Designing an antibody Fv against Paenibacillus RraB

How does an antibody grip a surface where carboxylates sit among aromatic rings? Acidic groups are costly to remove from water without polar partners, while rings offer flat faces for packing. The site on the ribonuclease E inhibitor RraB from Paenibacillus presents both, mostly along beta strands.

Target sequence: MRIGILIVLILLTGCSGNYNSMQKTSEDKVSLEQYFYSQSEEQLKKLHEKLATEGYQVSEQISYEHNGKTEWSFYSTKEVNRNEISQEDVKAENHAKQFEVNYDGHGFSLED

Starting Fv: VH: QVQLKQSGPGLVQPGGSLSITCTVSGFGGEMEGIHWVRQSPGKGLEWLGVIFYGGRSFYNTPFTSRLSINKDNSKSQVFFKMNSLQSNDTAIYYCARAYSFPYYNFDYWGQGTLVTVSA VL: DIQMTQSPVILSVSPGERVSFSCRASQSVPNSLHWYQQRTNGSPRLLIKYASKPVSGIPSRFSGSGSGTDFTLSINSVESEDIADYYCQQQDLTSATFGAGTKLELK

In silico complex, binder last:
């Protein structure tokens, strides 16, 4: 009986710190904020109402001056996994296009 | 994780123009607002303006006539241009990141670009 | 435009002392006020956002407080690595304004 031992396969993991980032868990959830604006209060209000029916939390609309014109903004909030952020950006671009408003990117809620 | 890298130092003649490119890299960095702040011995830190992901820009009032900020989202680059520089425009120019409008809490900064306007 | 006044211009303290940095707005402002540290030859570093919320990774000896026109950054036990300039910065929806800074030095 001869037992050939031992493969040094343990050297594969020099840095295990990033291994956890490859696993998709609830720890990857973020509170994603997405920002919309328009010089048309009415069109922005329509998007605001639409997003509220699609499972987004929506902020109140605010107004301000930009380049001498009144502009309105609001943001939506939704809890998502980090790997869903790109998909949510595409959805937001499509919503903005549909309602002829502007998508202004995303951020994250301050709970961090 | 987010990094902002600025194009290198500038020597500008009075009346000349300044151009700085800020390149954003790292996870999540390209979807936010990129602000410009300068620092000079006489005036300390001065906020100059911002461009957001959607392309809208806000400029500090004294600079509205001579500053333009543009971006190319496909390259994760922001382009700062200022015209009609004078000696009191000598400063270190920074790009800085915040989330989208209306966030102005700058959590990542570029390395700075020293700009000297010769007397 | 809102003006931000920082005082004093220079703080000289010994290690282990508590120190406070003052920032005053020319008119009442929301708590959209942020604090930065800048070491020699370094870029600014965000310490405190929205008057009192520490940024992740900032030492617990730093804290912020205040509202309206008066805001304070505190270090409860100064360390030698805290030698830097400290800036407050206010924002509204469309602009930002920095204070002139306070230099922290060791005696």
């Amino acid at each position: 009986m001869r037992i050939g031992i031992l493969i040094v396969l343990i050297l594969l993991t020099g840095c295990s710190g990033n291994y956890n980032s490859m696993q998709k868990t609830s720890e990857d959830k973020v509170s994603l904020e997405q920002y919309f604006y328009s010089q048309s209060e009415e069109q922005l209000k329509k998007l605001h109402e639409k997003l509220a029916t699609e499972g987004y939390q929506v902020s109140e609309q605010i107004s301000y001056e930009h380049n001498g014109k009144t502009e309105w903004s609001f943001y939506s909030t939704k809890e998502v996994n980090r790997n869903e952020i790109s998909q949510e950006d595409v959805k937001a671009e499509n919503h903005a296009k549909q309602f002829e408003v502007n998508y202004d990117g995303h951020g994250f809620s301050l709970e961090d | 994780q987010v990094q902002l890298k600025q194009s290198g130092p500038g020597l500008v003649q009075p009346g000349g123009s300044l151009s700085i490119t800020c390149t954003v890299s790292g996870f999540g960095g390209e979807m936010e607002g990129i602000h410009w702040v300068r620092q000079s011995p006489g005036k300390g830190l001065e906020w100059l303006g911002v461009i957001f992901y959607g392309g809208r820009s806000f400029y500090n009032t004294p600079f509205t006539s001579r500053l333009s900020i543009n971006k190319d989202n496909s390259k994760s680059q922001v382009f700062f241009k200022m015209n009609s520089l004078q000696s009191n425009d000598t400063a270190i120019y920074y790009c800085a990141r915040a989330y989208s409008f209306p966030y102005y809490n700058f959590d990542y900064w570029g390395q700075g670009t020293l700009v000297t306007v010769s007397a | 435009d809102i003006q931000m006044t920082q005082s004093p211009v220079i703080l000289s303290v010994s290690p282990g002392e508590r120190v406070s940095f003052s920032c005053r707005a020319s008119q009442s402002v929301p708590n959209s006020l942020h604090w930065y540290q800048q070491r020699t030859n370094g870029s600014p570093r965000l310490l405190i956002k929205y008057a009192s919320k520490p940024v992740s990774g900032i030492p617990s000896r730093f804290s912020g407080s205040g509202s309206g026109t008066d805001f304070t950054l505190s270090i409860n036990s100064v360390e030698s690595e805290d030698i830097a300039d400290y800036y407050c910065q206010q924002q509204d929806l469309t602009s930002a304004t920095f204070g002139a800074g306070t230099k922290l030095e060791l005696k």

All structures and binding changes here are computed, and none is measured. Numbering runs sequentially along each chain, not by an antibody scheme. Binder residues are labelled VH or VL, and the starting design serves as the first lead.

1. Two substitutions in VH CDR-H3, Y to E at position 99 and S to T at position 100, give a predicted loss. The tyrosine lies against target G107 and F108, whereas glutamate only grazes target S109 and L110. Threonine keeps the serine's packing on target Y35 but loses its hydrogen bond to the target D104 backbone. The binder shifts, also losing hydrogen bonds to target E93 and E33. An added carboxylate may suit this acidic surface poorly, but the two effects cannot be separated.

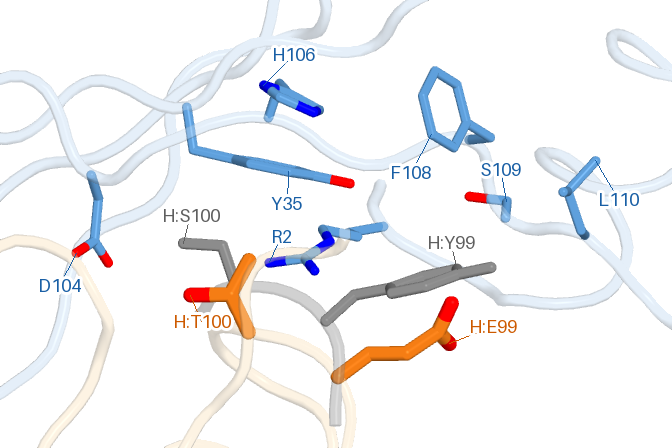
VH Y to E at position 99 and S to T at position 100 near target Y35, D104 and F108, with old side chains gray, new ones orange and target residues blue. The close-ups each come from a single predicted structure, whose polar contacts are dashed; the text counts only contacts that most of the models share.

2. The calculation disfavors the VH pair F to G at position 27 and Y to S at position 53. In CDR-H1 the phenylalanine rests on target R82. In CDR-H2 the tyrosine covers target Y103, D104 and G105 and hydrogen bonds to target E93. Neither replacement holds a steady contact, probably for lack of reach. The binder moves and finds other contacts, but VH Y103 loses target E33 and Y35. The starting design remains the current lead.

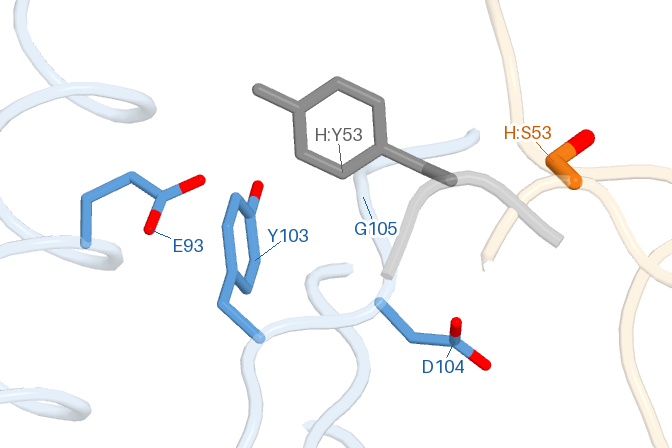
VH Y to S at position 53, with target E93, Y103, D104 and G105.

3. G to E at position 55, in VH CDR-H2, brings a predicted gain and is carried forward. Glycine and glutamate both merely brush target D104, so the contacts do not explain the improvement.

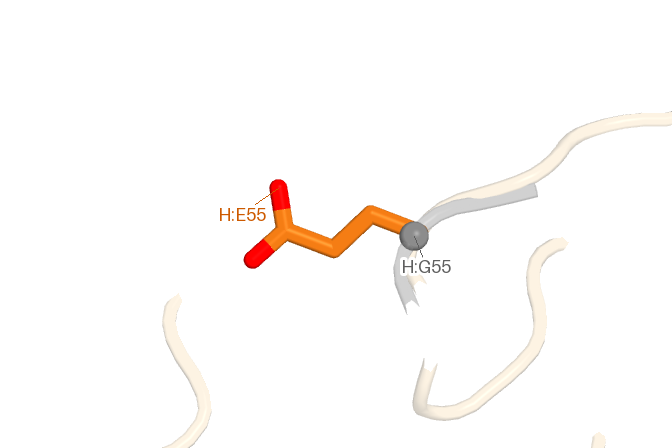
VH G to E at position 55, with no target residue close enough to be drawn.

4. F to H at position 58, in VH CDR-H2, is strongly disfavored relative to the current lead. Phenylalanine packs against target H66, which histidine hardly touches. The binder shifts, losing the VH S57 backbone hydrogen bond to target H66 and the VH Y53 bond to target E93. The larger, less polar ring may brace the whole loop.

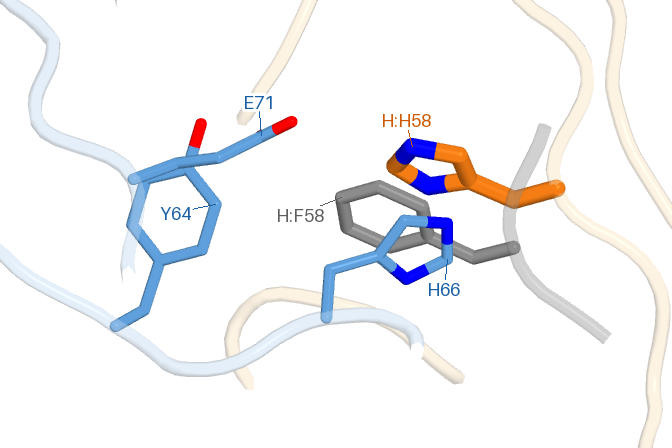
VH F to H at position 58, beside target Y64, H66 and E71.

5. A predicted loss follows from Y to N at position 103, in VH CDR-H3. The tyrosine ring leans on target Y35, and asparagine seems too short to maintain that packing. Elsewhere, VH F27 gains contact with target R82, while VH M31 loses target G105 and H106. Tyrosine stays.

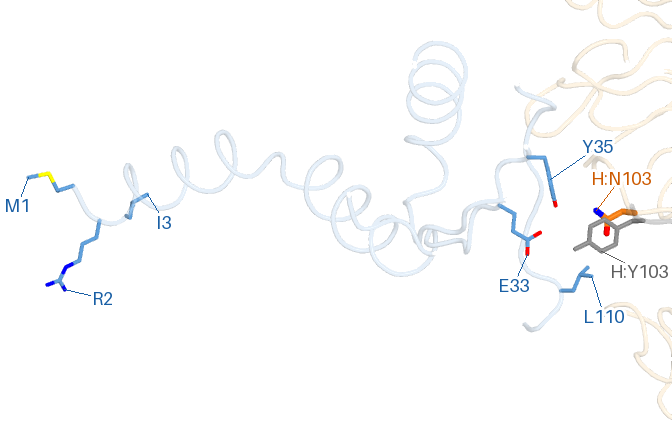
VH Y to N at position 103, near target E33, Y35 and L110.

6. F to Q at position 52, in VH CDR-H2, produces a large predicted loss. The phenylalanine only skims target D104, yet the glutamine variant cannot be placed reliably on the target. Direct contacts do not account for this. One possibility is that the ring supports the shape of the loop, so that its neighbors can reach their partners.

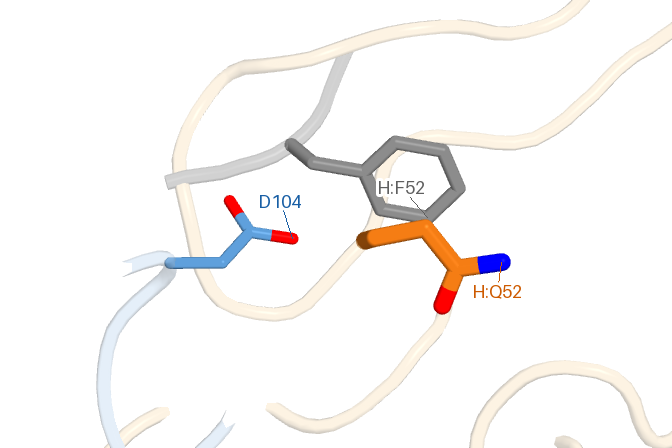
VH F to Q at position 52, with target D104.

7. The calculation strongly disfavors F to S at position 101, in VH CDR-H3. Phenylalanine sits on a patch formed by target I62, Y64 and S73, and with serine no dependable arrangement of the complex emerges. A small polar group cannot cover the same nonpolar surface, which suggests that the ring acts as an anchor.

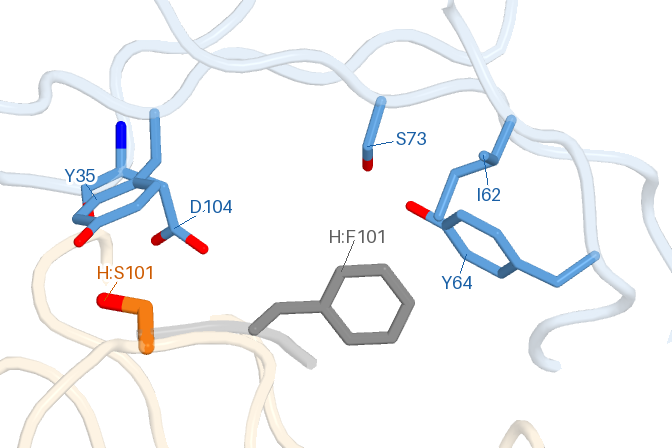
VH F to S at position 101, overlaid on the earlier design's pose, with target I62, Y64 and S73.

8. Y to Q at position 99, in VH CDR-H3, leaves predicted binding about unchanged. Glutamine gives up the tyrosine's packing on target G107 and F108 but preserves its hydrogen bond to the target F108 backbone. An aromatic ring therefore appears dispensable here. The substitution is not carried forward.

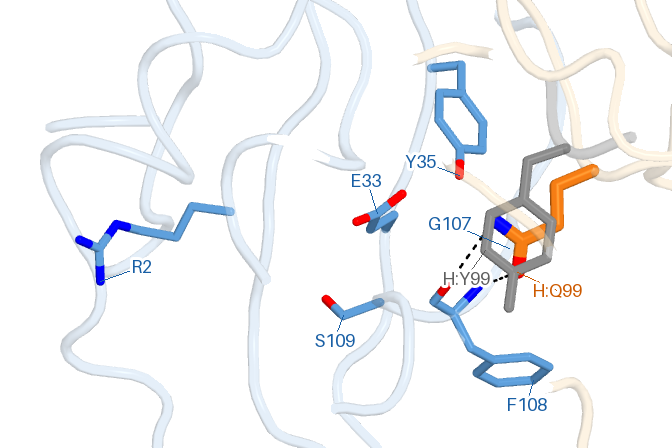
VH Y to Q at position 99, next to target G107, F108 and S109.

9. Together, the VH substitutions G to S at position 54 and Y to L at position 99 are favored by the calculation. In CDR-H2, serine retains the glycine's backbone hydrogen bond to target D104 and adds hydrogen bonds and packing with both target Y37 and D104. Leucine stays against target G107 but lets go of target F108. A small hydroxyl is a plausible partner for a phenol and a carboxylate, although neither substitution is tested alone. Both join VH E55 in the current lead.

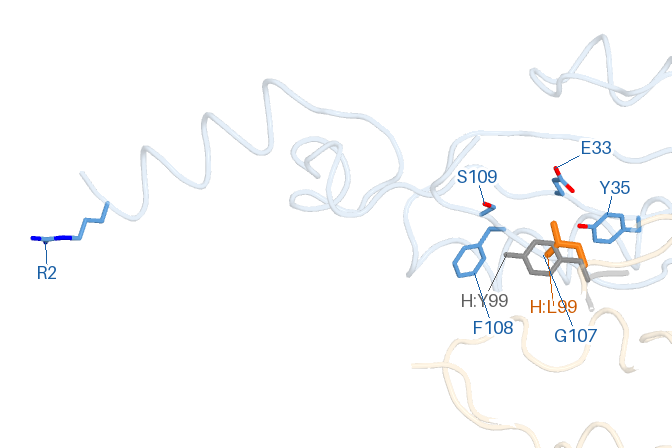
VH Y to L at position 99, with target Y35, G107 and F108.

10. E to N at position 30, in VH CDR-H1, is essentially neutral in the calculation. Glutamate has no steady partner, while asparagine lies against target H106 and makes a backbone hydrogen bond with it. Extra contacts need not improve a prediction, and the current lead keeps its glutamate.

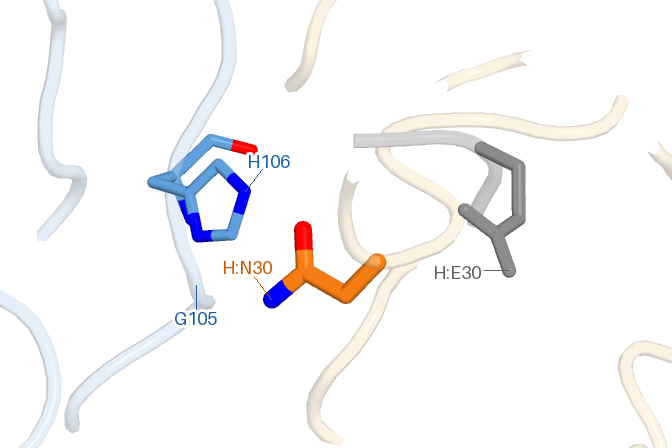
VH E to N at position 30, with the old binder overlaid on the new pose, near target G105 and H106.

11. Combining G to K at position 28 with Y to F at position 53, both in VH, gives a large predicted loss. The CDR-H1 glycine grazes target H106, and lysine instead grazes target F108. Phenylalanine keeps the tyrosine's packing on target D104 and G105, but the backbone hydrogen bond to target D104 disappears. The binder shifts, bringing VL T94 onto target Y64. Either the glycine's flexibility or the tyrosine's hydroxyl could matter, and this step cannot distinguish them.

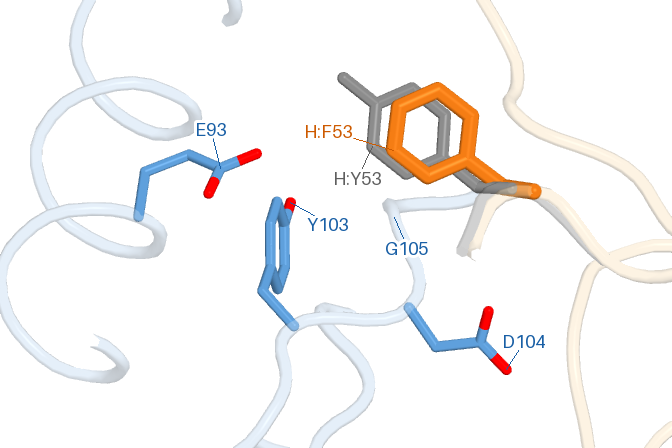
VH Y to F at position 53, among target E93, Y103, D104 and G105.

12. Y to D at position 103, in VH CDR-H3, is heavily disfavored by the calculation. In the current lead, tyrosine hydrogen bonds to target E33. Aspartate puts a negative charge beside that same carboxylate. Repulsion would explain why the predicted loss is greater than with the similarly sized but neutral asparagine of step 5.

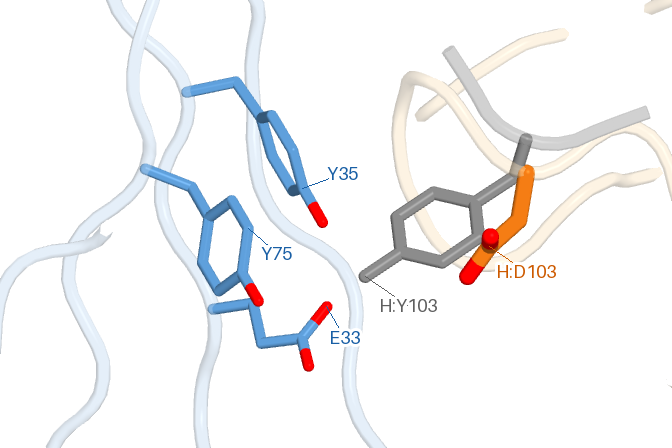
VH Y to D at position 103, with target E33, Y35 and Y75.

13. A large predicted loss accompanies the VH pair S to V at position 54 and L to W at position 99. Serine bonds to target Y37 and D104 and leucine rests on target G107, but the variant has no trustworthy placement to compare with them. Valine lacks the hydroxyl, and tryptophan may be too bulky. Either or both could be responsible.

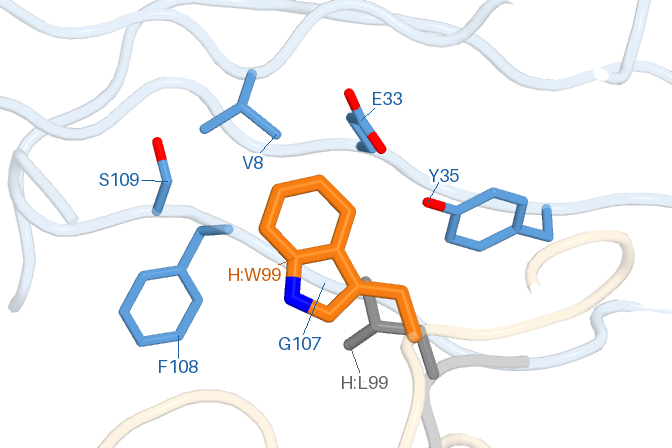
VH L to W at position 99, near target Y35, G107 and F108.

14. F to I at position 27, in VH CDR-H1, yields a predicted gain and enters the current lead. By this stage the phenylalanine lies against target F108, and isoleucine does the same. The branched aliphatic chain may fit that ring more comfortably, though the contacts show no clear reason.

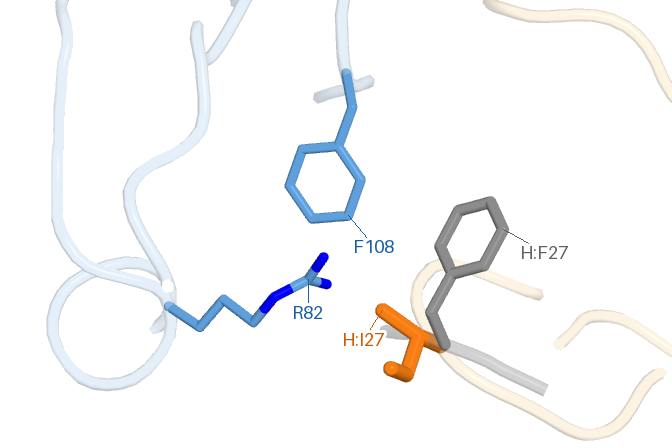
VH F to I at position 27, with target R82 and F108.

15. Two substitutions in VH CDR-H3, F to W at position 101 and Y to F at position 103, are strongly disfavored by the calculation. Tryptophan still covers target I62, Y64 and S73. The new phenylalanine keeps target Y35 and adds target Y75, but has no hydroxyl to bond with target E33. VH R56 also loses its packing on target H66. The missing hydrogen bond or crowding by the larger indole may be the cause, and neither substitution is kept.

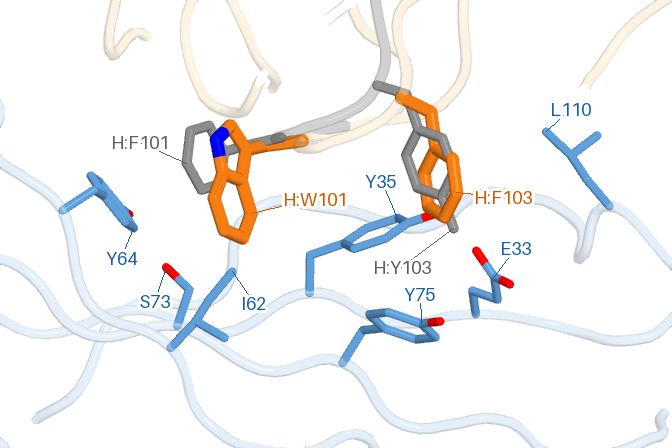
VH F to W at position 101 and Y to F at position 103, with target E33, Y35, I62, Y64, S73 and Y75.

The best design is the lead from step 14, with a large predicted gain over the start. Its substitutions are all in VH: F to I at position 27, G to S at position 54, G to E at position 55 and Y to L at position 99.

Final Fv: VH: QVQLKQSGPGLVQPGGSLSITCTVSGIGGEMEGIHWVRQSPGKGLEWLGVIFYSERSFYNTPFTSRLSINKDNSKSQVFFKMNSLQSNDTAIYYCARALSFPYYNFDYWGQGTLVTVSA VL: DIQMTQSPVILSVSPGERVSFSCRASQSVPNSLHWYQQRTNGSPRLLIKYASKPVSGIPSRFSGSGSGTDFTLSINSVESEDIADYYCQQQDLTSATFGAGTKLELK

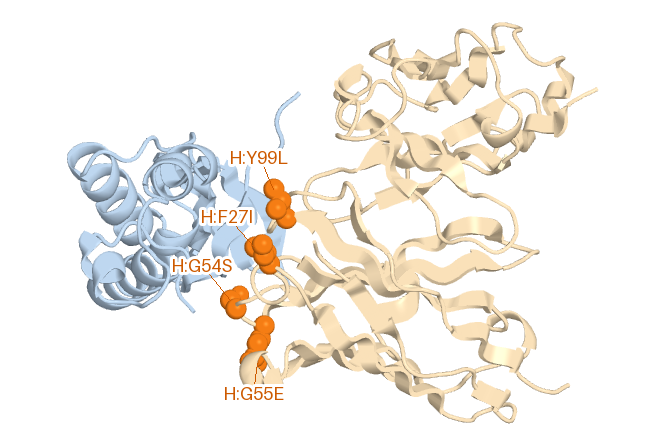
The final complex, with the target pale blue, the binder pale orange and side chains that differ from the start as orange spheres.

The predictions favor an interface carried by VH CDR-H2 and CDR-H3, with VL L93 adding a contact on target I62. The target's acids are met by hydrogen bond donors or positive charge: VH S54 at target D104, VH Y53 at target E93, VH Y103 at target E33, and VH R56, never varied here, in salt bridges with target E71 and D104.

For packing, the calculation favors VH F101 on target I62 and Y64, VH F58 on target H66, VH F52 beside target D104, and aliphatic VH I27 on target F108. VH position 99 can do without a ring, and VH position 55, at the fringe, prefers glutamate to glycine. The predictions argue against smaller, polar replacements at VH positions 52, 58, 101 and 103, and particularly against a carboxylate facing target E33.